An antibody Fv against a STAS domain from Ascidiaceihabitans

How does an antibody grip a surface where so many side chains are tiny? Our target is a STAS domain-containing protein from Ascidiaceihabitans, and the site is a patch of helices and loops, rich in alanine and glycine, with charges scattered among them. Every effect we discuss comes from a model's rating of a predicted interface, so structures and outcomes alike are computed rather than measured.

Here is the target: MAETIKLTARLDLSFSEKLVSDLKAVDAGTDIILDASDVVHFGALGAQAILATARRTHASGASLKLENVSERVEQQLGYMGLNSANLMEGTA

And here is the starting antibody: VH: EVQLLESGGGLVQPGGSLRLSCAASGITFDDYDVSYWVRQAPGKGLEWIGSIITGKKTKTYYADSAKGRFTISRDNSKNTLYLQMNSLRAEDTAVYYCARYSFDLPGGGGLWGQGTLVTVSS VL: DIQMTQSPSSLSASVGDRVTITCQASESDSINNVAWYQQKPGKAPKLLIYRASNLESGVPSRFSGSGSGTDFTLTISSLQPEDFATYYCQQLSRSKGLQRTFGGGTKVEIK

A model of the two together, with the target as the first chain:
Amino acid sequence: MAETIKLTARLDLSFSEKLVSDLKAVDAGTDIILDASDVVHFGALGAQAILATARRTHASGASLKLENVSERVEQQLGYMGLNSANLMEGTA
Amino acid sequence: EVQLLESGGGLVQPGGSLRLSCAASGITFDDYDVSYWVRQAPGKGLEWIGSIITGKKTKTYYADSAKGRFTISRDNSKNTLYLQMNSLRAEDTAVYYCARYSFDLPGGGGLWGQGTLVTVSS
Amino acid sequence: DIQMTQSPSSLSASVGDRVTITCQASESDSINNVAWYQQKPGKAPKLLIYRASNLESGVPSRFSGSGSGTDFTLTISSLQPEDFATYYCQQLSRSKGLQRTFGGGTKVEIK
């Protein structure tokens, strides 16, 4: 089973709080799909929230996927020394 | 400082029961937490016993060697993880470790207790 | 149940040697959730490598992991005196009810 969480346009502090809340509502061992189709701004707080989510997901043997990442968002991650693969792996 | 401390080990006869405790200090068991028990028989390798994972629901998972005999539980008011062991056999003789994922670390490693010895002998 | 076949069971090596330890899983897992642990006598295991190839925080860079599917390798590029220990691989398998299976261990001894 997989649970899809749609990311907000701006990955700020309120997004980080929402993501933590949404993760707590998901059963352990559930694959997580983060849908980035609406994302315009990908900041450091958003990246940290996603890294933490990946680590919690992996602890139960499940995977985290980041889907519909635009080329522009990948460039934003690149400026932070990251990419979508780093986020999915929980590595920084 | 964050620590896990196992207790409750000792000598028990075959067929007996024992409850191991794993007390956490410097940290509270989280709403989303992954903890597990691992044992090591003298001179032998590591063997996973079972896990407890919290989230929307709390779930427990067991190795075949433990199913039906061992139960993992958690008491948040005492900040303690338990392993209830019933119908003990000689092959259950081992050092029992509790472990907890640390989500501050990328791999979740590094939080293990010191172990408690269980000896099953007639 | 998943089996993890670890080899060799023991080896002797000198300081400065390159050491390679292998594990073979009886079944693959979708995210290559294989970890490597170091254990010294009387101590709890210490995580070195997670999800096949990632170095845990605080672990020296002479340790590395590789592999995918069923075949996994731990490498110590230049063995140090503190590396004489027993090493275990471990797979977490979601397809088998979140089972964790350790390999039999590899004791690394001074030559």
């Amino acid at each position: 089973m997989a649970e899809t969480i749609k990311l907000t346009a701006r990955l700020d502090l309120s997004f980080s709080e929402k993501l933590v809340s949404d993760l707590k509502a998901v059963d352990a061992g559930t694959d997580i799909i983060l849908d980035a189709s609406d994302v315009v701004h990908f900041g450091a707080l958003g990246a940290q929230a996603i890294l933490a989510t990946a680590r919690r997901t992996h602890a139960s043997g499940a995977s985290l996927k980041l889907e519909n990442v635009s080329e522009r968002v990948e460039q934003q991650l690149g400026y932070m020394g990251l990419n979508s693969a780093n986020l999915m792996e929980g590595t920084a | 400082e964050v620590q896990l401390l196992e207790s409750g080990g000792g000598l028990v006869q075959p067929g007996g029961s024992l409850r191991l405790s794993c007390a956490a200090s410097g940290i509270t068991f989280d709403d989303y937490d992954v903890s597990y028990w691992v044992r090591q028989a003298p001179g032998k390798g590591l063997e996973w016993i079972g896990s407890i994972i919290t989230g929307k629901k709390t779930k427990t998972y067991y190795a075949d060697s433990a199913k039906g005999r061992f139960t993992i539980s958690r008491d948040n008011s005492k900040n303690t993880l338990y392993l209830q062991m019933n119908s003990l056999r000689a092959e259950d003789t081992a050092v029992y470790y509790c472990a907890r994922y640390s989500f501050d670390l990328p791999g979740g490693g590094g939080l293990w207790g010191q172990g408690t010895l269980v000896t099953v002998s007639s | 149940d998943i089996q993890m076949t670890q080899s060799p069971s023991s080896l002797s090596a000198s300081v400065g040697d390159r050491v390679t330890i292998t594990c073979q899983a009886s079944e693959s897992d979708s995210i290559n959730n294989v970890a490597w642990y170091q254990q010294k006598p009387g101590k709890a295991p210490k995580l070195l490598i997670y999800r096949a190839s990632n170095l845990e925080s605080g672990v020296p860079s002479r340790f590395s992991g590789s592999g995918s599917g069923t075949d996994f390798t731990l490498t110590i590029s230049s063995l140090q005196p503190e590396d004489f220990a027993t090493y275990y691989c471990q797979q977490l398998s979601r397809s088998k009810g979140l089972q964790r299976t350790f390999g039999g261990g590899t004791k690394v001894e001074i030559k």

Numbering runs sequentially along each chain. Each design is made from the best one so far, which we call the parent, and is compared with it.

We begin with light-chain R51->A, for which the model predicts greatly impaired binding. In the parent, this CDR-L2 arginine lies against target H58, hydrogen-bonds to it, and forms a salt bridge with target E89. Alanine has neither the reach nor the charge for that, and no reliable pose emerges.

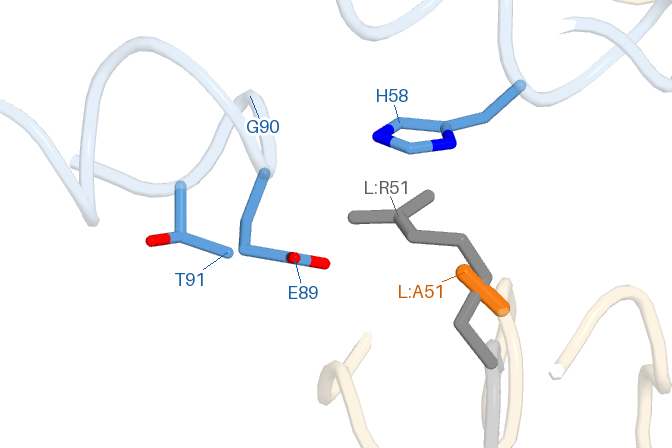
Light-chain R51->A near target H58 and E89, with the old side chain gray, the new one orange and target residues blue. Dashes in these pictures mark polar contacts in a single prediction; the text follows the consensus of the predictions, so the two can differ.

Carrying heavy-chain G110->L, the antibody is probably a stronger binder than the parent. Neither residue at this CDR-H3 position holds a steady contact with the target. Elsewhere, heavy-chain K56 gains a backbone hydrogen bond with target V26, while heavy-chain F103 slips off target R55 and A59. The benefit may be indirect, through loop shape. This design becomes the parent.

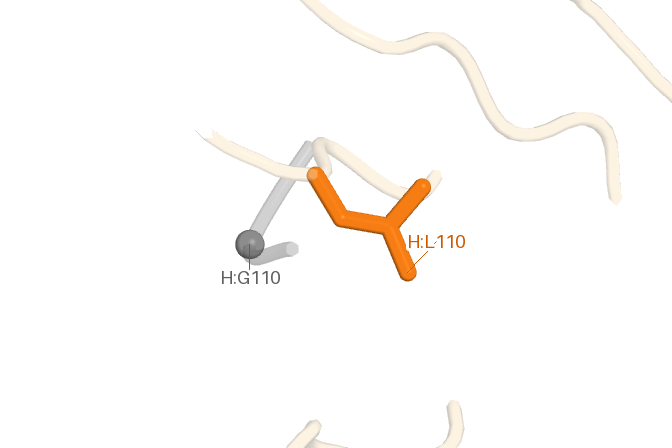
Heavy-chain G110->L, with the old binder laid onto the new pose and no target residue close enough to draw.

Predicted binding after heavy-chain Y32->V and G108->N with light-chain I31->P and R51->K is far weaker. The model cannot place this antibody with confidence. Y32 had rested on target L23 and R56, which valine is probably too short to span. Lysine keeps the charge of R51 but lacks its flat, hydrogen-bonding tip. We cannot separate these effects from the other swaps.

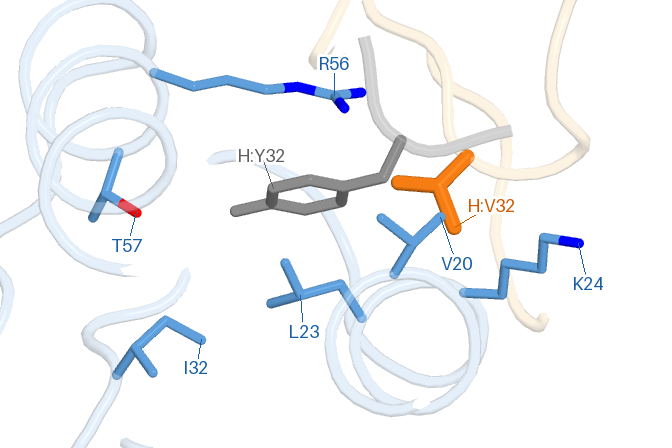
Heavy-chain Y32->V among target V20, L23, K24 and R56.

Modelled binding by the light-chain R51->H variant trails the parent's by a wide margin. Histidine still sits against target H58, but the salt bridge to target E89 disappears, as does the hydrogen bond from light-chain N54 to that glutamate. Touching H58 is apparently insufficient without a long cation reaching E89.

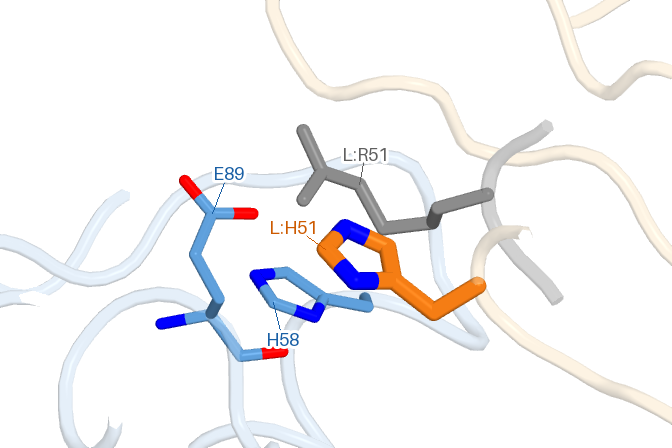
Light-chain R51->H beside target H58 and E89.

For heavy-chain G107->E, the model predicts impaired binding. This CDR-H3 glycine grazes target Q48, L51, A52 and R55. Glutamate finds no lasting partner, even in R55, and heavy-chain contacts with target K24 and V26 fall away. Perhaps the loop needs a small, flexible residue here.

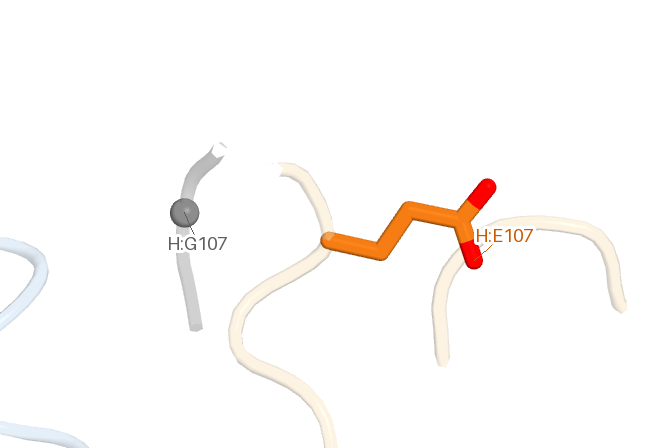
Heavy-chain G107->E, with the old binder laid onto the new pose and no target residue close enough to draw.

With heavy-chain G55->P, D104->Q and G108->S plus light-chain Q99->R, we probably have a stronger binder than the parent. In CDR-H2, G55 only brushed the target, whereas proline nestles against target K24 and makes a backbone hydrogen bond with target A28. Its ring may steady the loop. The other new residues make no steady contact. Heavy-chain F103 regains target R55 and A59, and heavy-chain Y32 hydrogen-bonds to the backbone of target R56, though heavy-chain I53 loses its packing. The credit belongs to the set, and all four swaps are carried forward.

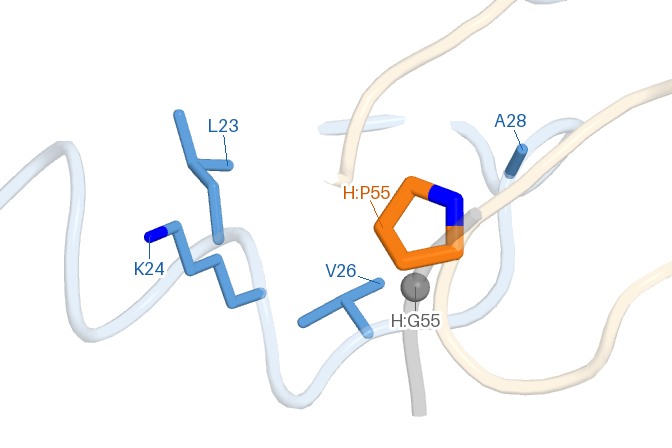
Heavy-chain G55->P alongside target L23, K24, V26 and A28.

After light-chain Y50->F, L92->V, R94->K and L98->G, binding is expected to be weaker. In CDR-L3, lysine preserves the salt bridge to target D31 but drops arginine's hydrogen bond to the backbone of target G29. F50 settles on target T91, V92 remains peripheral, and G98 bonds to the backbone of target S60. Those gains seem not to offset the losses, which include heavy-chain F103 leaving target R55 and A59.

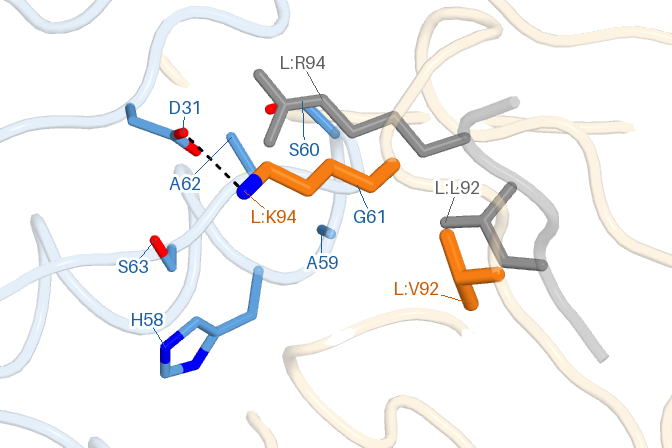
Light-chain R94->K and L92->V near target D31 and the stretch from H58 to S63.

Predicted binding by the variant with heavy-chain V34->M, Y101->I and S108->W and light-chain L98->Q falls far below the parent's. M34 spreads across target R56, A59 and S60, W108 reaches target H58 and A59, and Q98 bonds to the backbone of target S60. But I101 nearly loses target A59, and heavy-chain Y32 and P55 give up their hydrogen bonds to target backbone. The added bulk may displace a fit that was already snug.

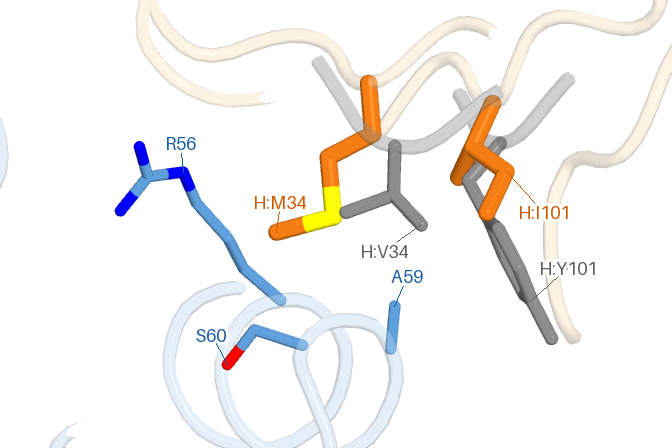
Heavy-chain V34->M and Y101->I around target R56, A59 and S60.

The model's verdict on light-chain Y50->S is impaired binding. This framework tyrosine only skims target T91, and serine has no steady contact. Across the interface, heavy-chain Y32 loses its bond to target R56, and heavy-chain F103 leaves target R55 and A59. Since the design containing F50 shares these losses, tyrosine may help position the neighboring loops.

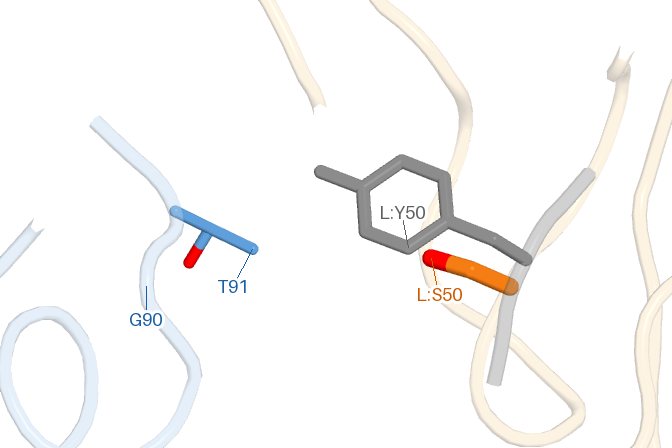
Light-chain Y50->S near target G90 and T91.

Carrying heavy-chain G107->H and light-chain I31->S, Y50->I and R51->P, the antibody is probably a far weaker binder. No dependable pose results. In this parent, G107 makes a backbone hydrogen bond to target R55, and I31 covers target G61 through S63. Proline cannot supply the salt bridge of R51, a plausible cause given the single swaps there, though the others may contribute.

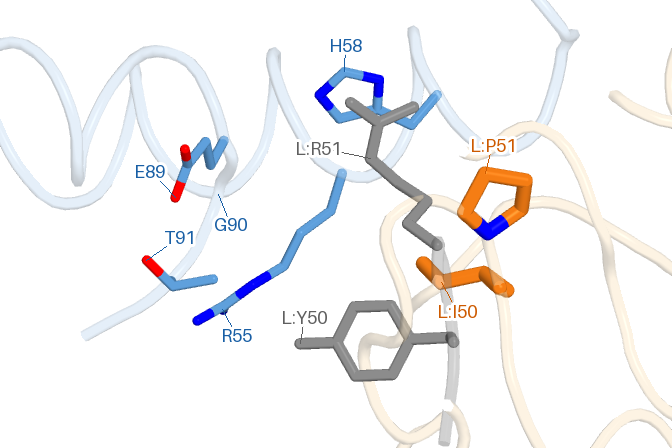
Light-chain R51->P and Y50->I near target R55, H58, E89 and T91.

Computed binding after heavy-chain D31->N and F103->I with light-chain R51->G and R94->K is much weaker. The model settles on no convincing complex. Heavy-chain D31 had little contact to lose, but the swaps also remove the ring lying across target R55, R56 and A59 and alter both arginines that pair with target carboxylates. Blame cannot be apportioned.

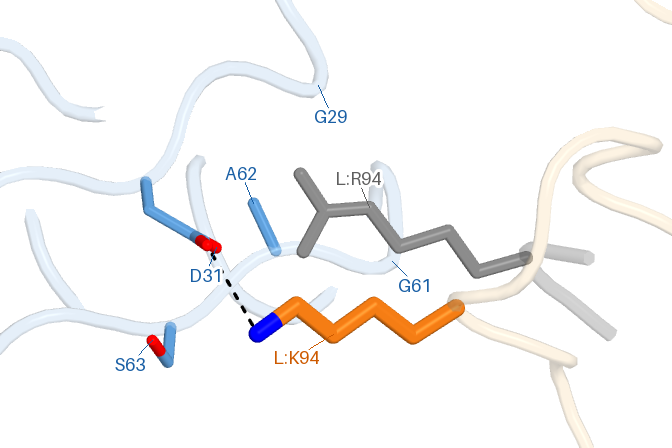
Light-chain R94->K near target G29, D31 and A62.

Predicted binding by the heavy-chain Y101->F variant resembles the parent's. Either CDR-H3 ring rests on the methyl group of target A59, so the hydroxyl appears dispensable. The parent keeps its tyrosine.

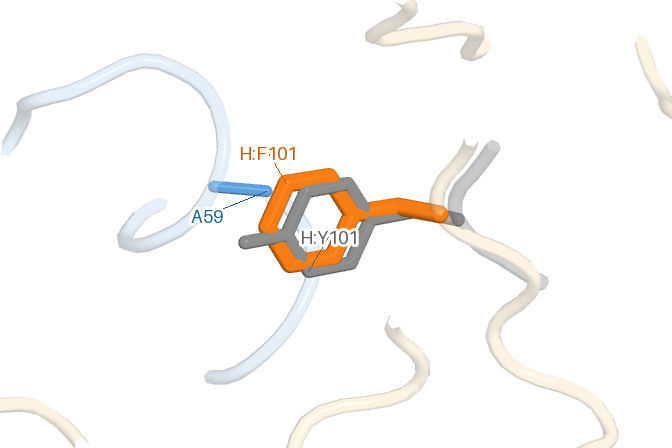
Heavy-chain Y101->F beside target A59.

For heavy-chain K56->S, Y101->F and F103->Y with light-chain N54->V, the model predicts impaired binding. S56 trades packing on target D27 for an added hydrogen bond to it. Y103 holds target R56 but loses R55 and A59, and V54 cannot hydrogen-bond to target E89 as asparagine did. F101 was neutral alone, so suspicion falls on the other swaps.

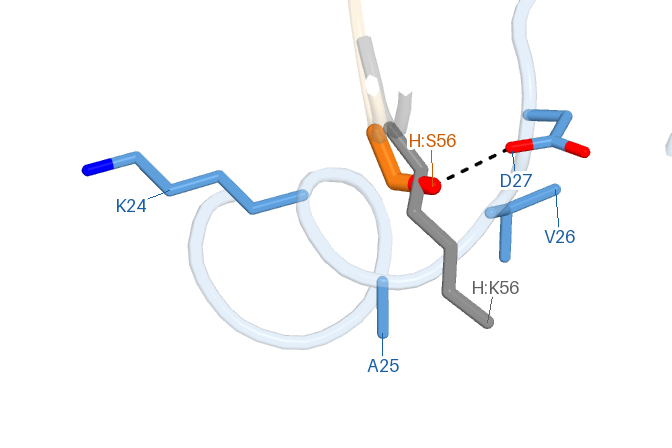
Heavy-chain K56->S next to target K24 through D27.

With heavy-chain K56->R and light-chain I31->Y, R94->Q and L98->R, the antibody probably binds far more weakly than the parent. Its placement becomes uncertain. Glutamine lacks the charge to pair with target D31, and tyrosine may crowd target G61 and A62, but neither idea is tested separately.

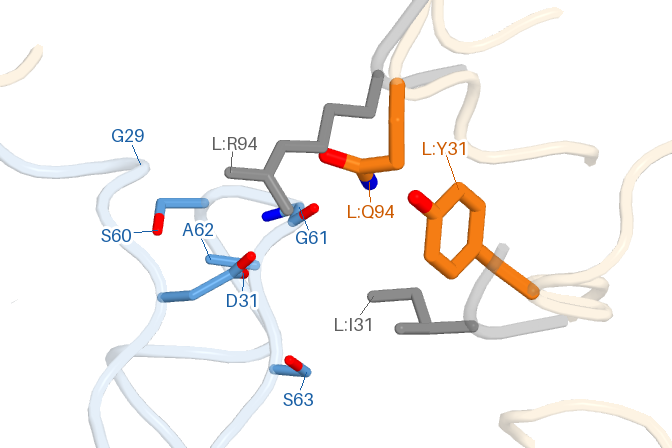
Light-chain R94->Q and I31->Y, laid onto the parent's pose, near target G29, D31, G61 and A62.

Binding after heavy-chain Y101->M is predicted to be far weaker. Methionine still touches target A59, so the local contacts do not explain the drop. Farther away, heavy-chain P55 loses its backbone bond with target A28, and light-chain N54 leaves target T91. With phenylalanine tolerated and the isoleucine design faring poorly, we can infer that a rigid aromatic ring supports the fit.

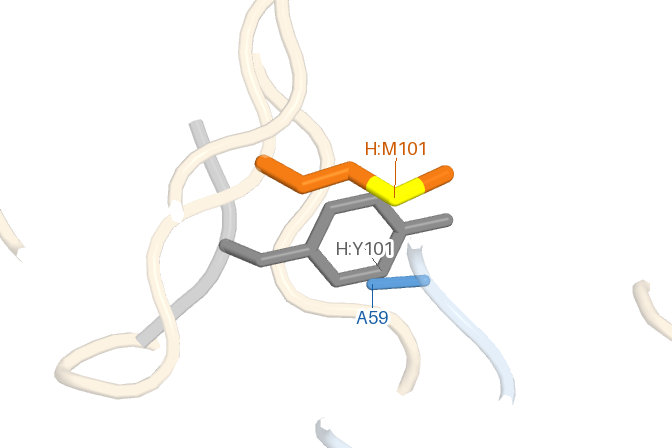
Heavy-chain Y101->M beside target A59.

Modelled binding by the variant with heavy-chain P55->G and L110->P and light-chain N54->R and R99->M lags far behind the parent's. No trustworthy pose is found. The swaps remove the proline ring from target K24, replace the asparagine bonded to target E89, and may bend CDR-H3. Their separate effects are unknown.

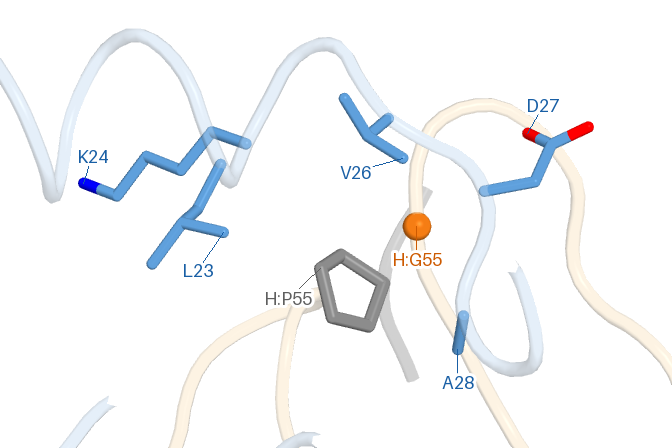
Heavy-chain P55->G alongside target L23 through A28.

The best design overall therefore carries heavy-chain G55->P, D104->Q, G108->S and G110->L with light-chain Q99->R. It is predicted to bind far better than the starting antibody, with moderate confidence in the modelled interface.

Here is its sequence: VH: EVQLLESGGGLVQPGGSLRLSCAASGITFDDYDVSYWVRQAPGKGLEWIGSIITPKKTKTYYADSAKGRFTISRDNSKNTLYLQMNSLRAEDTAVYYCARYSFQLPGSGLLWGQGTLVTVSS VL: DIQMTQSPSSLSASVGDRVTITCQASESDSINNVAWYQQKPGKAPKLLIYRASNLESGVPSRFSGSGSGTDFTLTISSLQPEDFATYYCQQLSRSKGLRRTFGGGTKVEIK

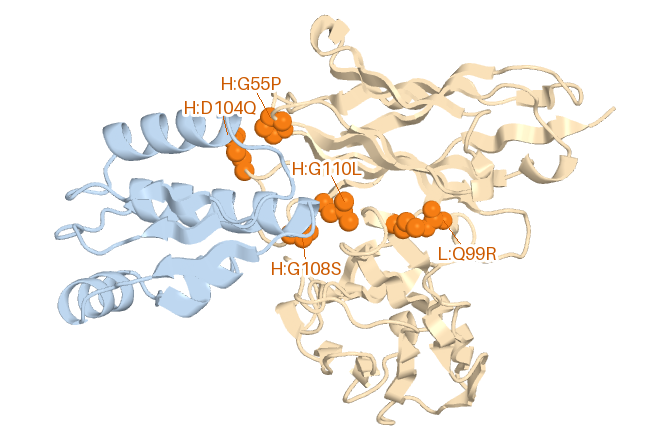
The final complex, with the target pale blue, the antibody pale orange and side chains that differ from the start as orange spheres.

So what does this target want? The predictions favor arginine at light-chain 51, spanning target H58 and E89, and an aromatic ring at heavy-chain 101, over target A59. Light-chain Y50 and heavy-chain G107 also look worth preserving.

Less directly, since these positions changed only in groups, they favor heavy-chain Y32 and F103 against target R56, arginine at light-chain 94 for target D31, and asparagine at light-chain 54 for target E89. The best design also pairs proline at heavy-chain 55, against target K24, with leucine at heavy-chain 110, which seems to help indirectly.

The predictions argue against leaving target E89 without its arginine, putting a nonaromatic side chain at heavy-chain 101, or piling bulk around target A59 simply to add contacts.